Student: The target is glutathione gamma-glutamylcysteinyltransferase from Hyphomicrobiales.

Target sequence: MLRGTAFRPWFGVLVNGLTLDELADVVRTRFERPVHVVRDLSLPAFREAMKRSNDPGRRMIVNFHRGPLFGRGAGHFSPILGYLPNEDFVFVGDVNDHDRPFLVGSKRLWRTVTTIDGASGKGRGLLIVETTPRRDNPG

Starting minibinder: MKIDFEFFENRSYESIRRIAKKLKKLLKKYPKWDPDDDIFTVEMIDPGVFRFINDKGIEIEFVLE

Modelled complex:
């Protein structure tokens, strides 16, 4: 199986406008890995999920509303790149050419995740993918 | 919006951890950071050189090497 080829940059364009459940289906199809959709987390549970984003065998995408953070925008997907638990800063990645990566407190991010996504009628949330480090890549 | 699926397969997790570790040290030098009030935009201004900027005009640059 040629894993990188179907997952290169041009595939990323396909995720625009998807609901969290639809994105999970795309990722399940492409990676053949366990994919979990997580909604309705309490703040403490969300912080635990953020701590787990630091695990090398886990990848995480957050579905959140940009408006409360940046004063404009709407529903969005961004990778969670890591979490600084003592400082309480979540490192959120860049998913398009116009946005910058950012650092935000877990409570602020959590409040944008607990909103309702009008397209699905469900809460926003996290997409969590369990991955395995590549064994035949000497690094 | 684009999501780079290379993030799931080929992400350099060690580079992300080095950025987080360096940022942790920098945040200790600037104790007026508040995760409930501050948000920092991050940009790479040169290869391995990062700038963090918040809405209060605080800027921090560091080199990841």
């Amino acid at each position: 199986m040629l894993r990188g080829t179907a997952f290169r940059p041009w595939f990323g364009v396909l995720v625009n406008g998807l609901t969290l459940d639809e994105l999970a289906d795309v990722v399940r199809t492409r990676f053949e890995r366990p994919v979990h959709v997580v909604r309705d987390l309490s703040l403490p549970a969300f912080r635990e999920a953020m701590k787990r984003s630091n695990d090398p065998g886990r990848r995480m995408i957050v579905n959140f509303h940009r408006g409360p953070l940046f004063g404009r925008g709407a529903g969005h997907f961004s990778p969670i790149l890591g979490y600084l638990p003592n400082e309480d800063f979540v490192f959120v990645g860049d998913v398009n050419d116009h946005d910058r990566p950012f650092l935000v407190g877990s409570k602020r991010l959590w409040r944008t995740v607990t909103t309702i996504d009008g397209a699905s009628g469900k809460g926003r949330g996290l997409l969590i993918v369990e991955t395995t480090p590549r064994r035949d890549n000497p690094g | 919006m684009k999501i780079d699926f290379e993030f799931f397969e080929n992400r350099s997790y060690e580079s992300i951890r080095r950025i987080a570790k360096k940022l942790k040290k920098l945040l200790k030098k600037y104790p007026k950071w508040d995760p409930d009030d501050d948000i920092f935009t991050v940009e790479m201004i040169d290869p391995g050189v990062f700038r963090f900027i918040n809405d209060k005009g605080i800027e921090i640059e560091f080199v990841l090497e």

Tutor: Every structure and effect here comes from computational prediction, assessed at the binding interface, and none is measured.

Student: What does M1V+I39W do to the binder? M1 rests on the target's V95, and I39 on its L69, F70, F102 and V104.

Tutor: Predicted binding is much weaker, with no reliable pose. Tryptophan may be too bulky for the hydrophobic patch that isoleucine fits, though M1V could contribute. The starting design remains the parent.

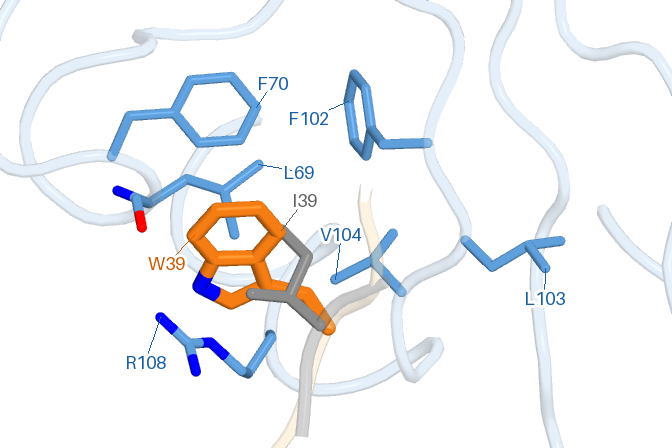
I39W near the target's L69, F70, F102 and V104, with the old side chain gray, the new one orange and target residues blue. Here and below, any dashes link polar atoms that lie close in one sampled model; the description keeps to bonds found in a majority of the models.

Student: And F7W+R11M? The binder's F7 lies against the target's R59, P79 and L81, its backbone hydrogen-bonding to R59. R11 has no steady partner.

Tutor: Predicted binding hardly changes, so the parent stays. The binder shifts, W7 moves to the target's W10, and M11 takes over its L81. Gains and losses plausibly cancel.

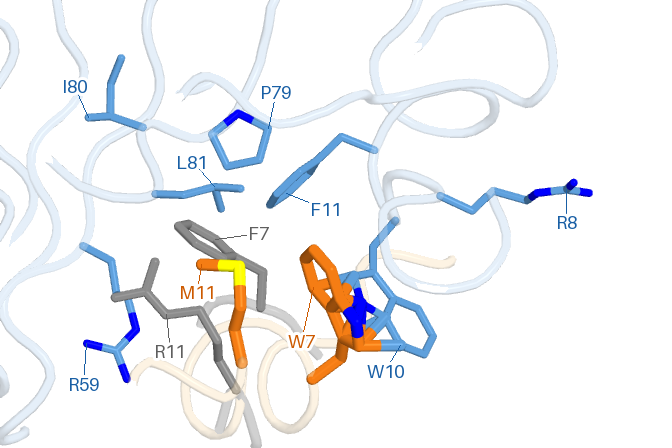
F7W+R11M with the target's W10, R59, P79 and L81.

Student: In R17E+P35I, R17 starts out hydrogen-bonded to the backbone of the target's N54. P35 sits against the target's D88 and F89 and pairs backbones with its G105.

Tutor: This mutant has weaker predicted binding and cannot be placed with confidence. Proline's rigidity may shape the loop for that backbone bond, but the charge reversal at 17 could also matter.

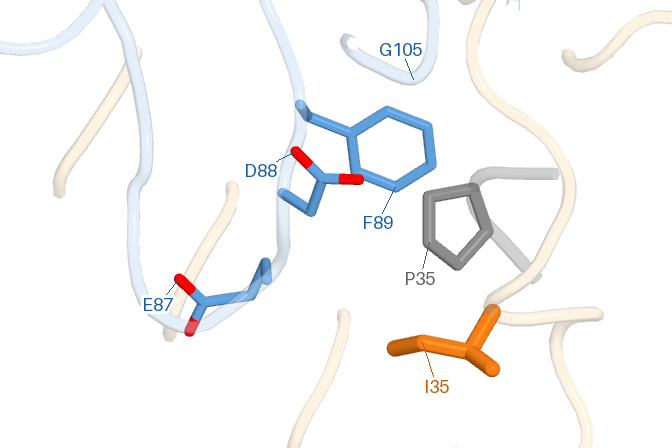
P35I overlaid on the parent's pose, near the target's D88, F89 and G105.

Student: What about F5V+E9W? F5 touches the target's F31, while E9 has no regular contact.

Tutor: Predicted binding is about level, and neither is kept. In a shifted pose, V5 only grazes the target's F7, while W9 meets its W10, F31 and R59. One aromatic ring may be standing in for another.

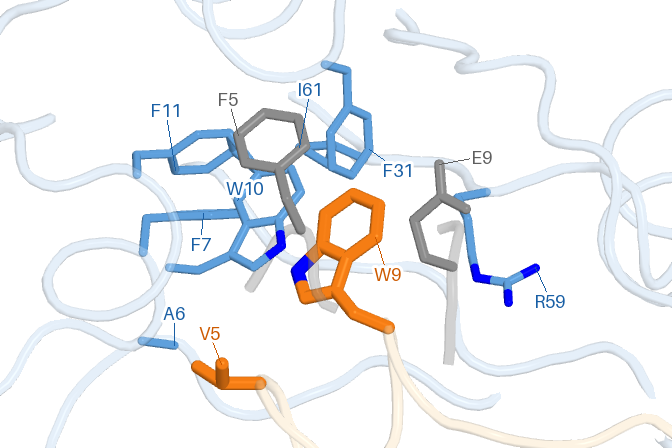
F5V+E9W, with the parent overlaid on the new pose, near the target's F7, W10, F31 and R59.

Student: How does N10Q+L27R fare? N10 has no steady partner, and L27 leans on the target's F89.

Tutor: Predicted binding weakens and the pose becomes uncertain. N10Q is conservative, so I suspect the charged arginine, which replaces a leucine suited to an aromatic neighbour.

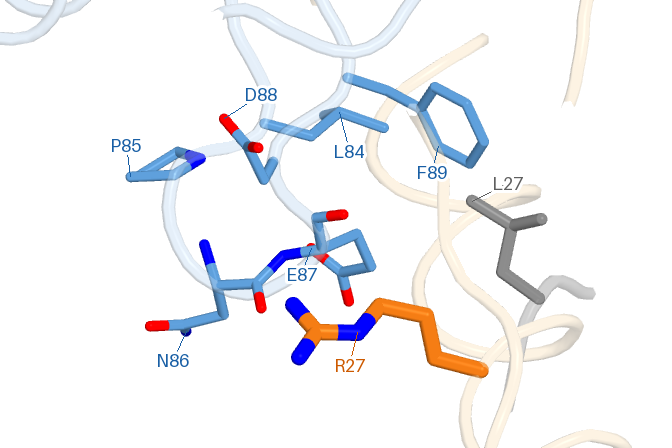
L27R overlaid on the parent's pose, near the target's E87, D88 and F89.

Student: Take K2F+R17L. K2 brushes the target's D97, and R17 has its bond to the target's N54.

Tutor: There is no real change in predicted binding, or any change of parent. F2 meets the target's G12 and pairs backbones with its V95, while L17 has no lasting contact. The N54 bond looks dispensable, unless F2 compensates.

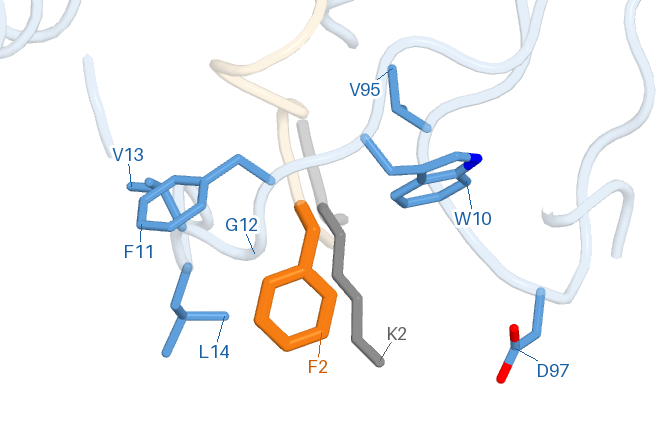
K2F with the target's G12, V95 and D97.

Student: And E6D+E43N? E6 makes no steady contact, and E43 forms a salt bridge with the target's R100.

Tutor: Predicted binding stays much the same, so both are set aside. D6 still has no partner, and N43 hydrogen-bonds to the target's R100. A neutral polar group seems able to replace the charge.

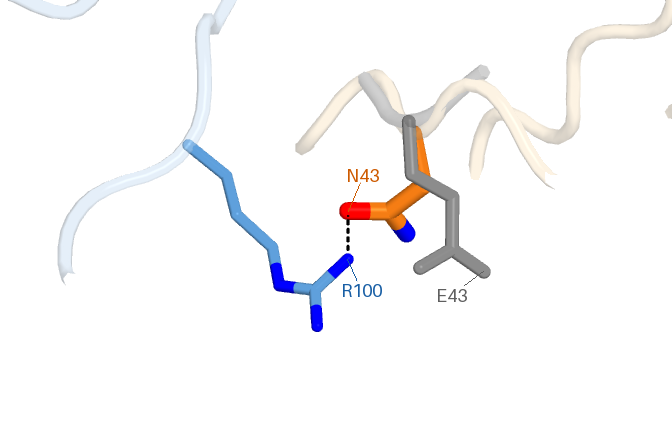
E43N with the target's R100.

Student: What of K2Y+F40Y? K2 skims the target's D97. F40 presses on the target's F89 and L103 and pairs backbones with L103.

Tutor: The mutant matches the parent in predicted binding and doesn't replace it. With the pose shifted, Y2 reaches the target's R8 and G12. Y40 keeps L103 but leaves F89, and the binder's P35 loses its bond to the target's G105. New contacts may offset those losses.

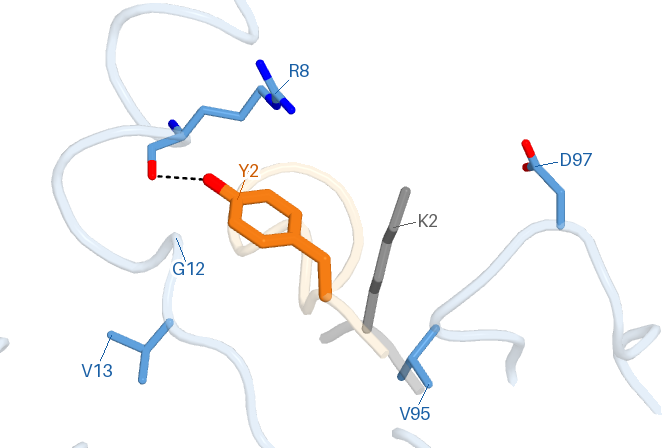
K2Y with the target's R8, G12 and D97.

Student: Now F5R+L23N, where F5 touches the target's F31 and L23 its L103.

Tutor: Weaker binding is predicted, without a dependable pose. Both mutations put polar groups where hydrophobic side chains met. Valine was tolerated at 5 alongside W9, so polarity may matter more than losing the ring, but either mutation could be responsible.

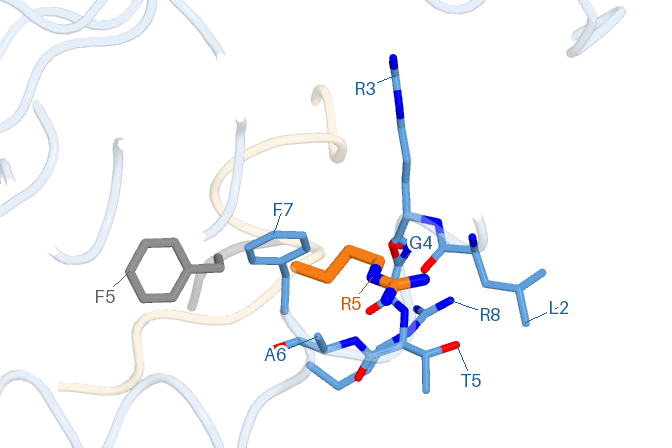
F5R overlaid on the parent's pose, near the target's L2 to R8.

Student: What happens with Y13Q+K24G? Y13 hydrogen-bonds to the backbone of the target's S53 and lies along its N54, D55 and P56. K24 touches the target's E87.

Tutor: Predicted binding is stronger, and this becomes the parent. The binder repositions, Q13 hydrogen-bonds to the target's R59, and G24 just brushes its L84 and E87. Smaller side chains may let the helix settle better, though I can't divide the credit.

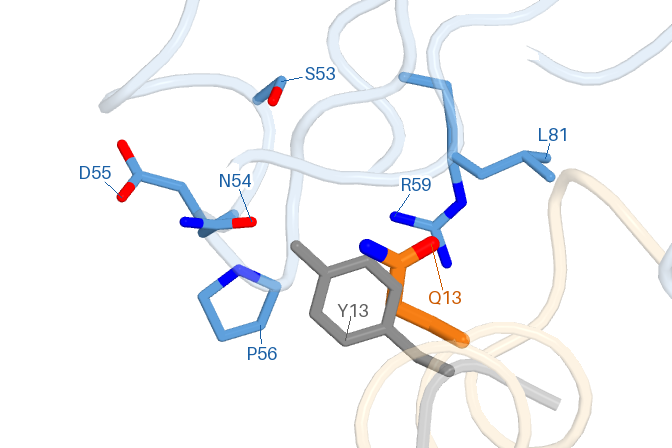
Y13Q with the target's S53, N54, D55, P56 and R59.

Student: On that parent, M1 touches the target's V26, and L27 its E87 and F89. What does M1F+L27Q give?

Tutor: It gives weaker predicted binding and no trustworthy pose. Both polar replacements of L27 have gone this way, suggesting that the target's F89 prefers a hydrophobic partner. But so have both replacements of M1, so the cause is unsettled.

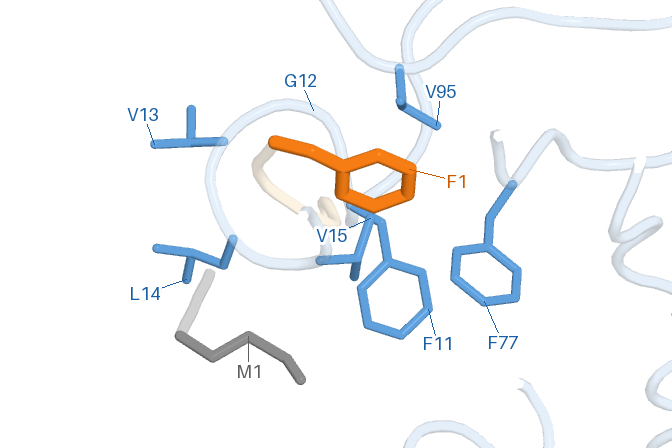
M1F overlaid on the parent's pose, near the target's F11, V13, L14 and V95.

Student: And E6F+T41I? E6 only grazes the target's T5, and T41 its P101 and F102.

Tutor: Binding is predicted to be stronger, so both carry forward. F6 rests on the target's P9, I41 on its R100, and the binder's I3 gains the target's F11. Hydrophobic side chains probably turn glancing contacts into closer ones, with isoleucine also suiting a strand.

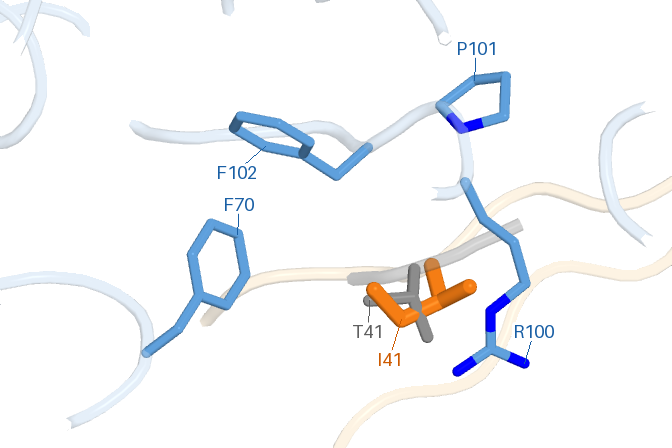
T41I with the target's R100, P101 and F102.

Student: What about D4N+F7W? D4 sits against the target's W10 and F11. The binder's F7 now touches the target's W10, R59 and P79, with its backbone bond to R59.

Tutor: Predicted binding comes out weaker. N4 has no stable contact, W7 keeps R59 and P79 but trades W10 for L81, and the binder's F8 loses the target's T131. F7W appeared earlier in a neutral mutant, so the cost may come from D4N or from the different parent.

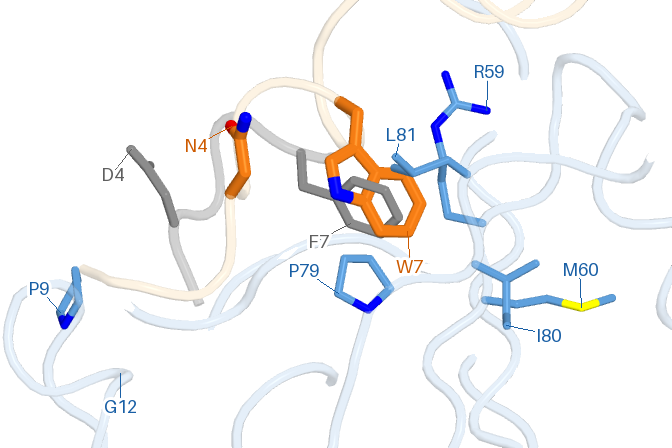
D4N+F7W with the target's R59, P79 and L81.

Student: In D4Y+V42A, D4 has those same partners. V42 contacts the target's F7, F91 and P101 and pairs backbones with P101.

Tutor: The prediction is weaker binding. Y4 moves to the target's F31. A42 keeps P101 and the backbone bond but no longer reaches the aromatic rings. Alanine probably leaves a gap, although D4Y may share the blame.

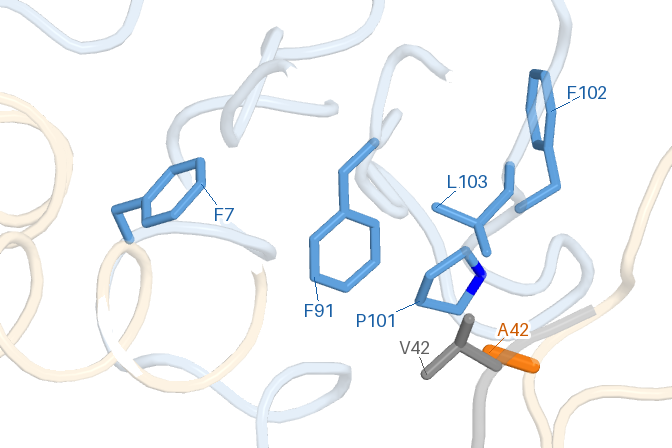
V42A with the target's F7, F91 and P101.

Student: And K2I+F7Q? K2 now pairs backbones with the target's V13 and touches its L14. The binder's F7 has its contacts with the target's W10, R59 and P79.

Tutor: Here predicted binding is weaker. I2 barely reaches the target's W10 and R30, Q7 has no steady partner, and the binder's F8 loses the target's F31, R59 and V129. An aromatic ring at 7 may anchor this helix, but K2I also gives up a backbone bond.

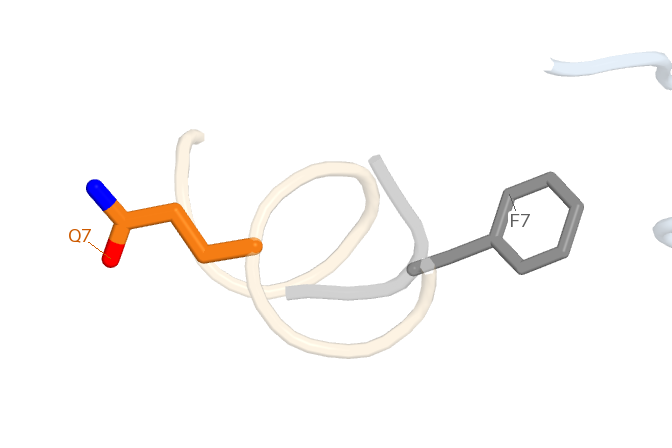
F7Q, with the parent overlaid on the new pose and no target residue near enough to draw.

Student: How about D4T+A20M? D4 lies on the target's W10 and F11, while A20 scarcely touches its L84 and F91.

Tutor: Predicted binding strengthens, making this the parent. The pose shifts, T4 has no regular contact, and M20 spreads across the target's G82, Y83, L84 and F91. Methionine filling space that alanine left open is the likelier reason, although D4T isn't tested alone.

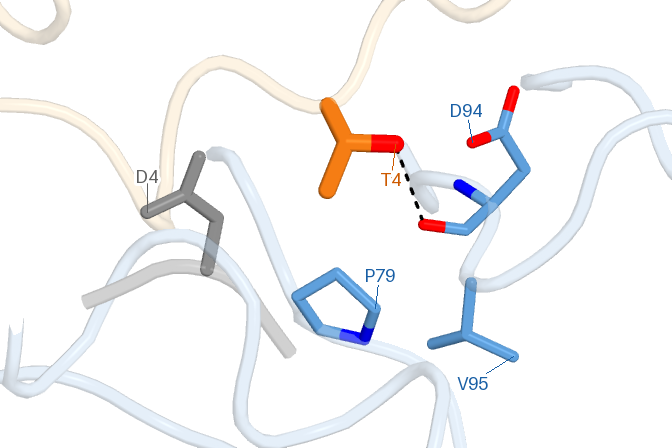
D4T, with the previous parent overlaid on the new pose, near the target's P79, D94 and V95.

Student: What does I3F+G24A do? I3 currently touches the target's P101, and G24 brushes its L84 and E87.

Tutor: Stronger binding is predicted, and both are kept. In a shifted pose, F3 nestles against the target's W10 and F11, and the binder's F7, E9 and L23 gain the target's L81, R59 and F91 respectively. Aromatic packing probably helps. A24 still makes only slight contact, but may steady the helix better than glycine.

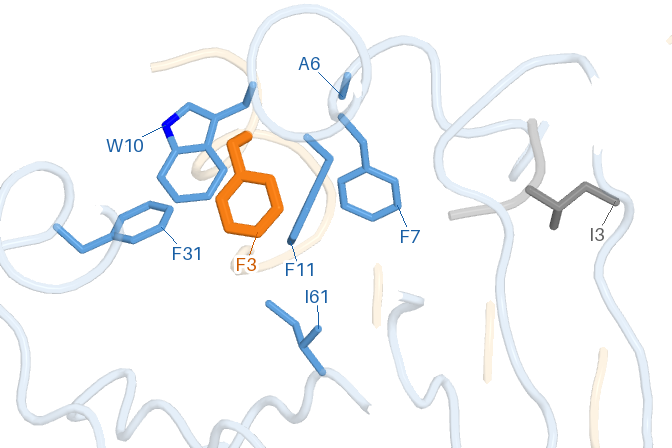
I3F, with the previous parent overlaid on the new pose, near the target's W10, F11 and F31.

Student: Which design is best overall?

Tutor: That last mutant, which is I3F+D4T+E6F+Y13Q+A20M+K24A+T41I relative to the start. Its predicted binding is much stronger than the starting design's, and its interface is modelled with confidence.

Final sequence: MKFTFFFFENRSQESIRRIMKKLAKLLKKYPKWDPDDDIFIVEMIDPGVFRFINDKGIEIEFVLE

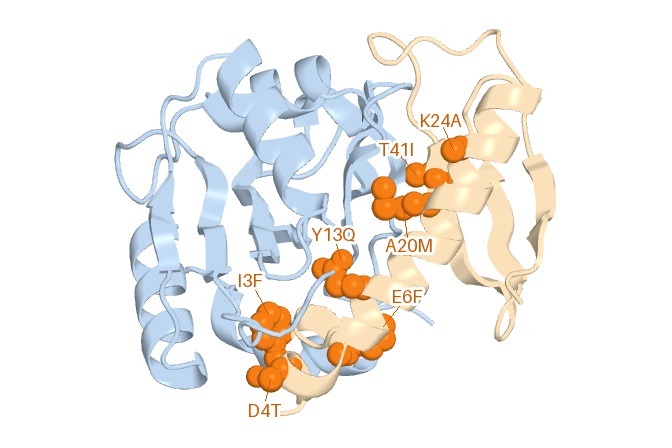
The final complex, with the target pale blue, the binder pale orange and side chains that differ from the start as orange spheres.

Student: So what does this target want from a binder?

Tutor: The predictions favor broad hydrophobic contact held by backbone hydrogen bonds. In the binder's first helix, that means aromatics: F3 on the target's W10 and F11, F7 on its R59, P79 and L81, and F8 on its F31, R59 and V129. In the second helix, I16, I19, M20, L23 and L27 supply aliphatic side chains for the target's L81, L84, F89, F91 and L103, with glutamine at 13 beside its R59 and a small residue at 24.

Further along, the binder's P35, F40 and V42 pair backbones with the target's G105, L103 and P101. Branched hydrophobic residues suit binder positions 39, 41 and 42, and either glutamate or asparagine at 43 serves the target's R100.

The predictions argue against polar residues at binder positions 5, 7, 23 and 27, tryptophan at 39, alanine at 42, and replacing M1 or P35. Because the mutations come in pairs, each of those preferences is an inference.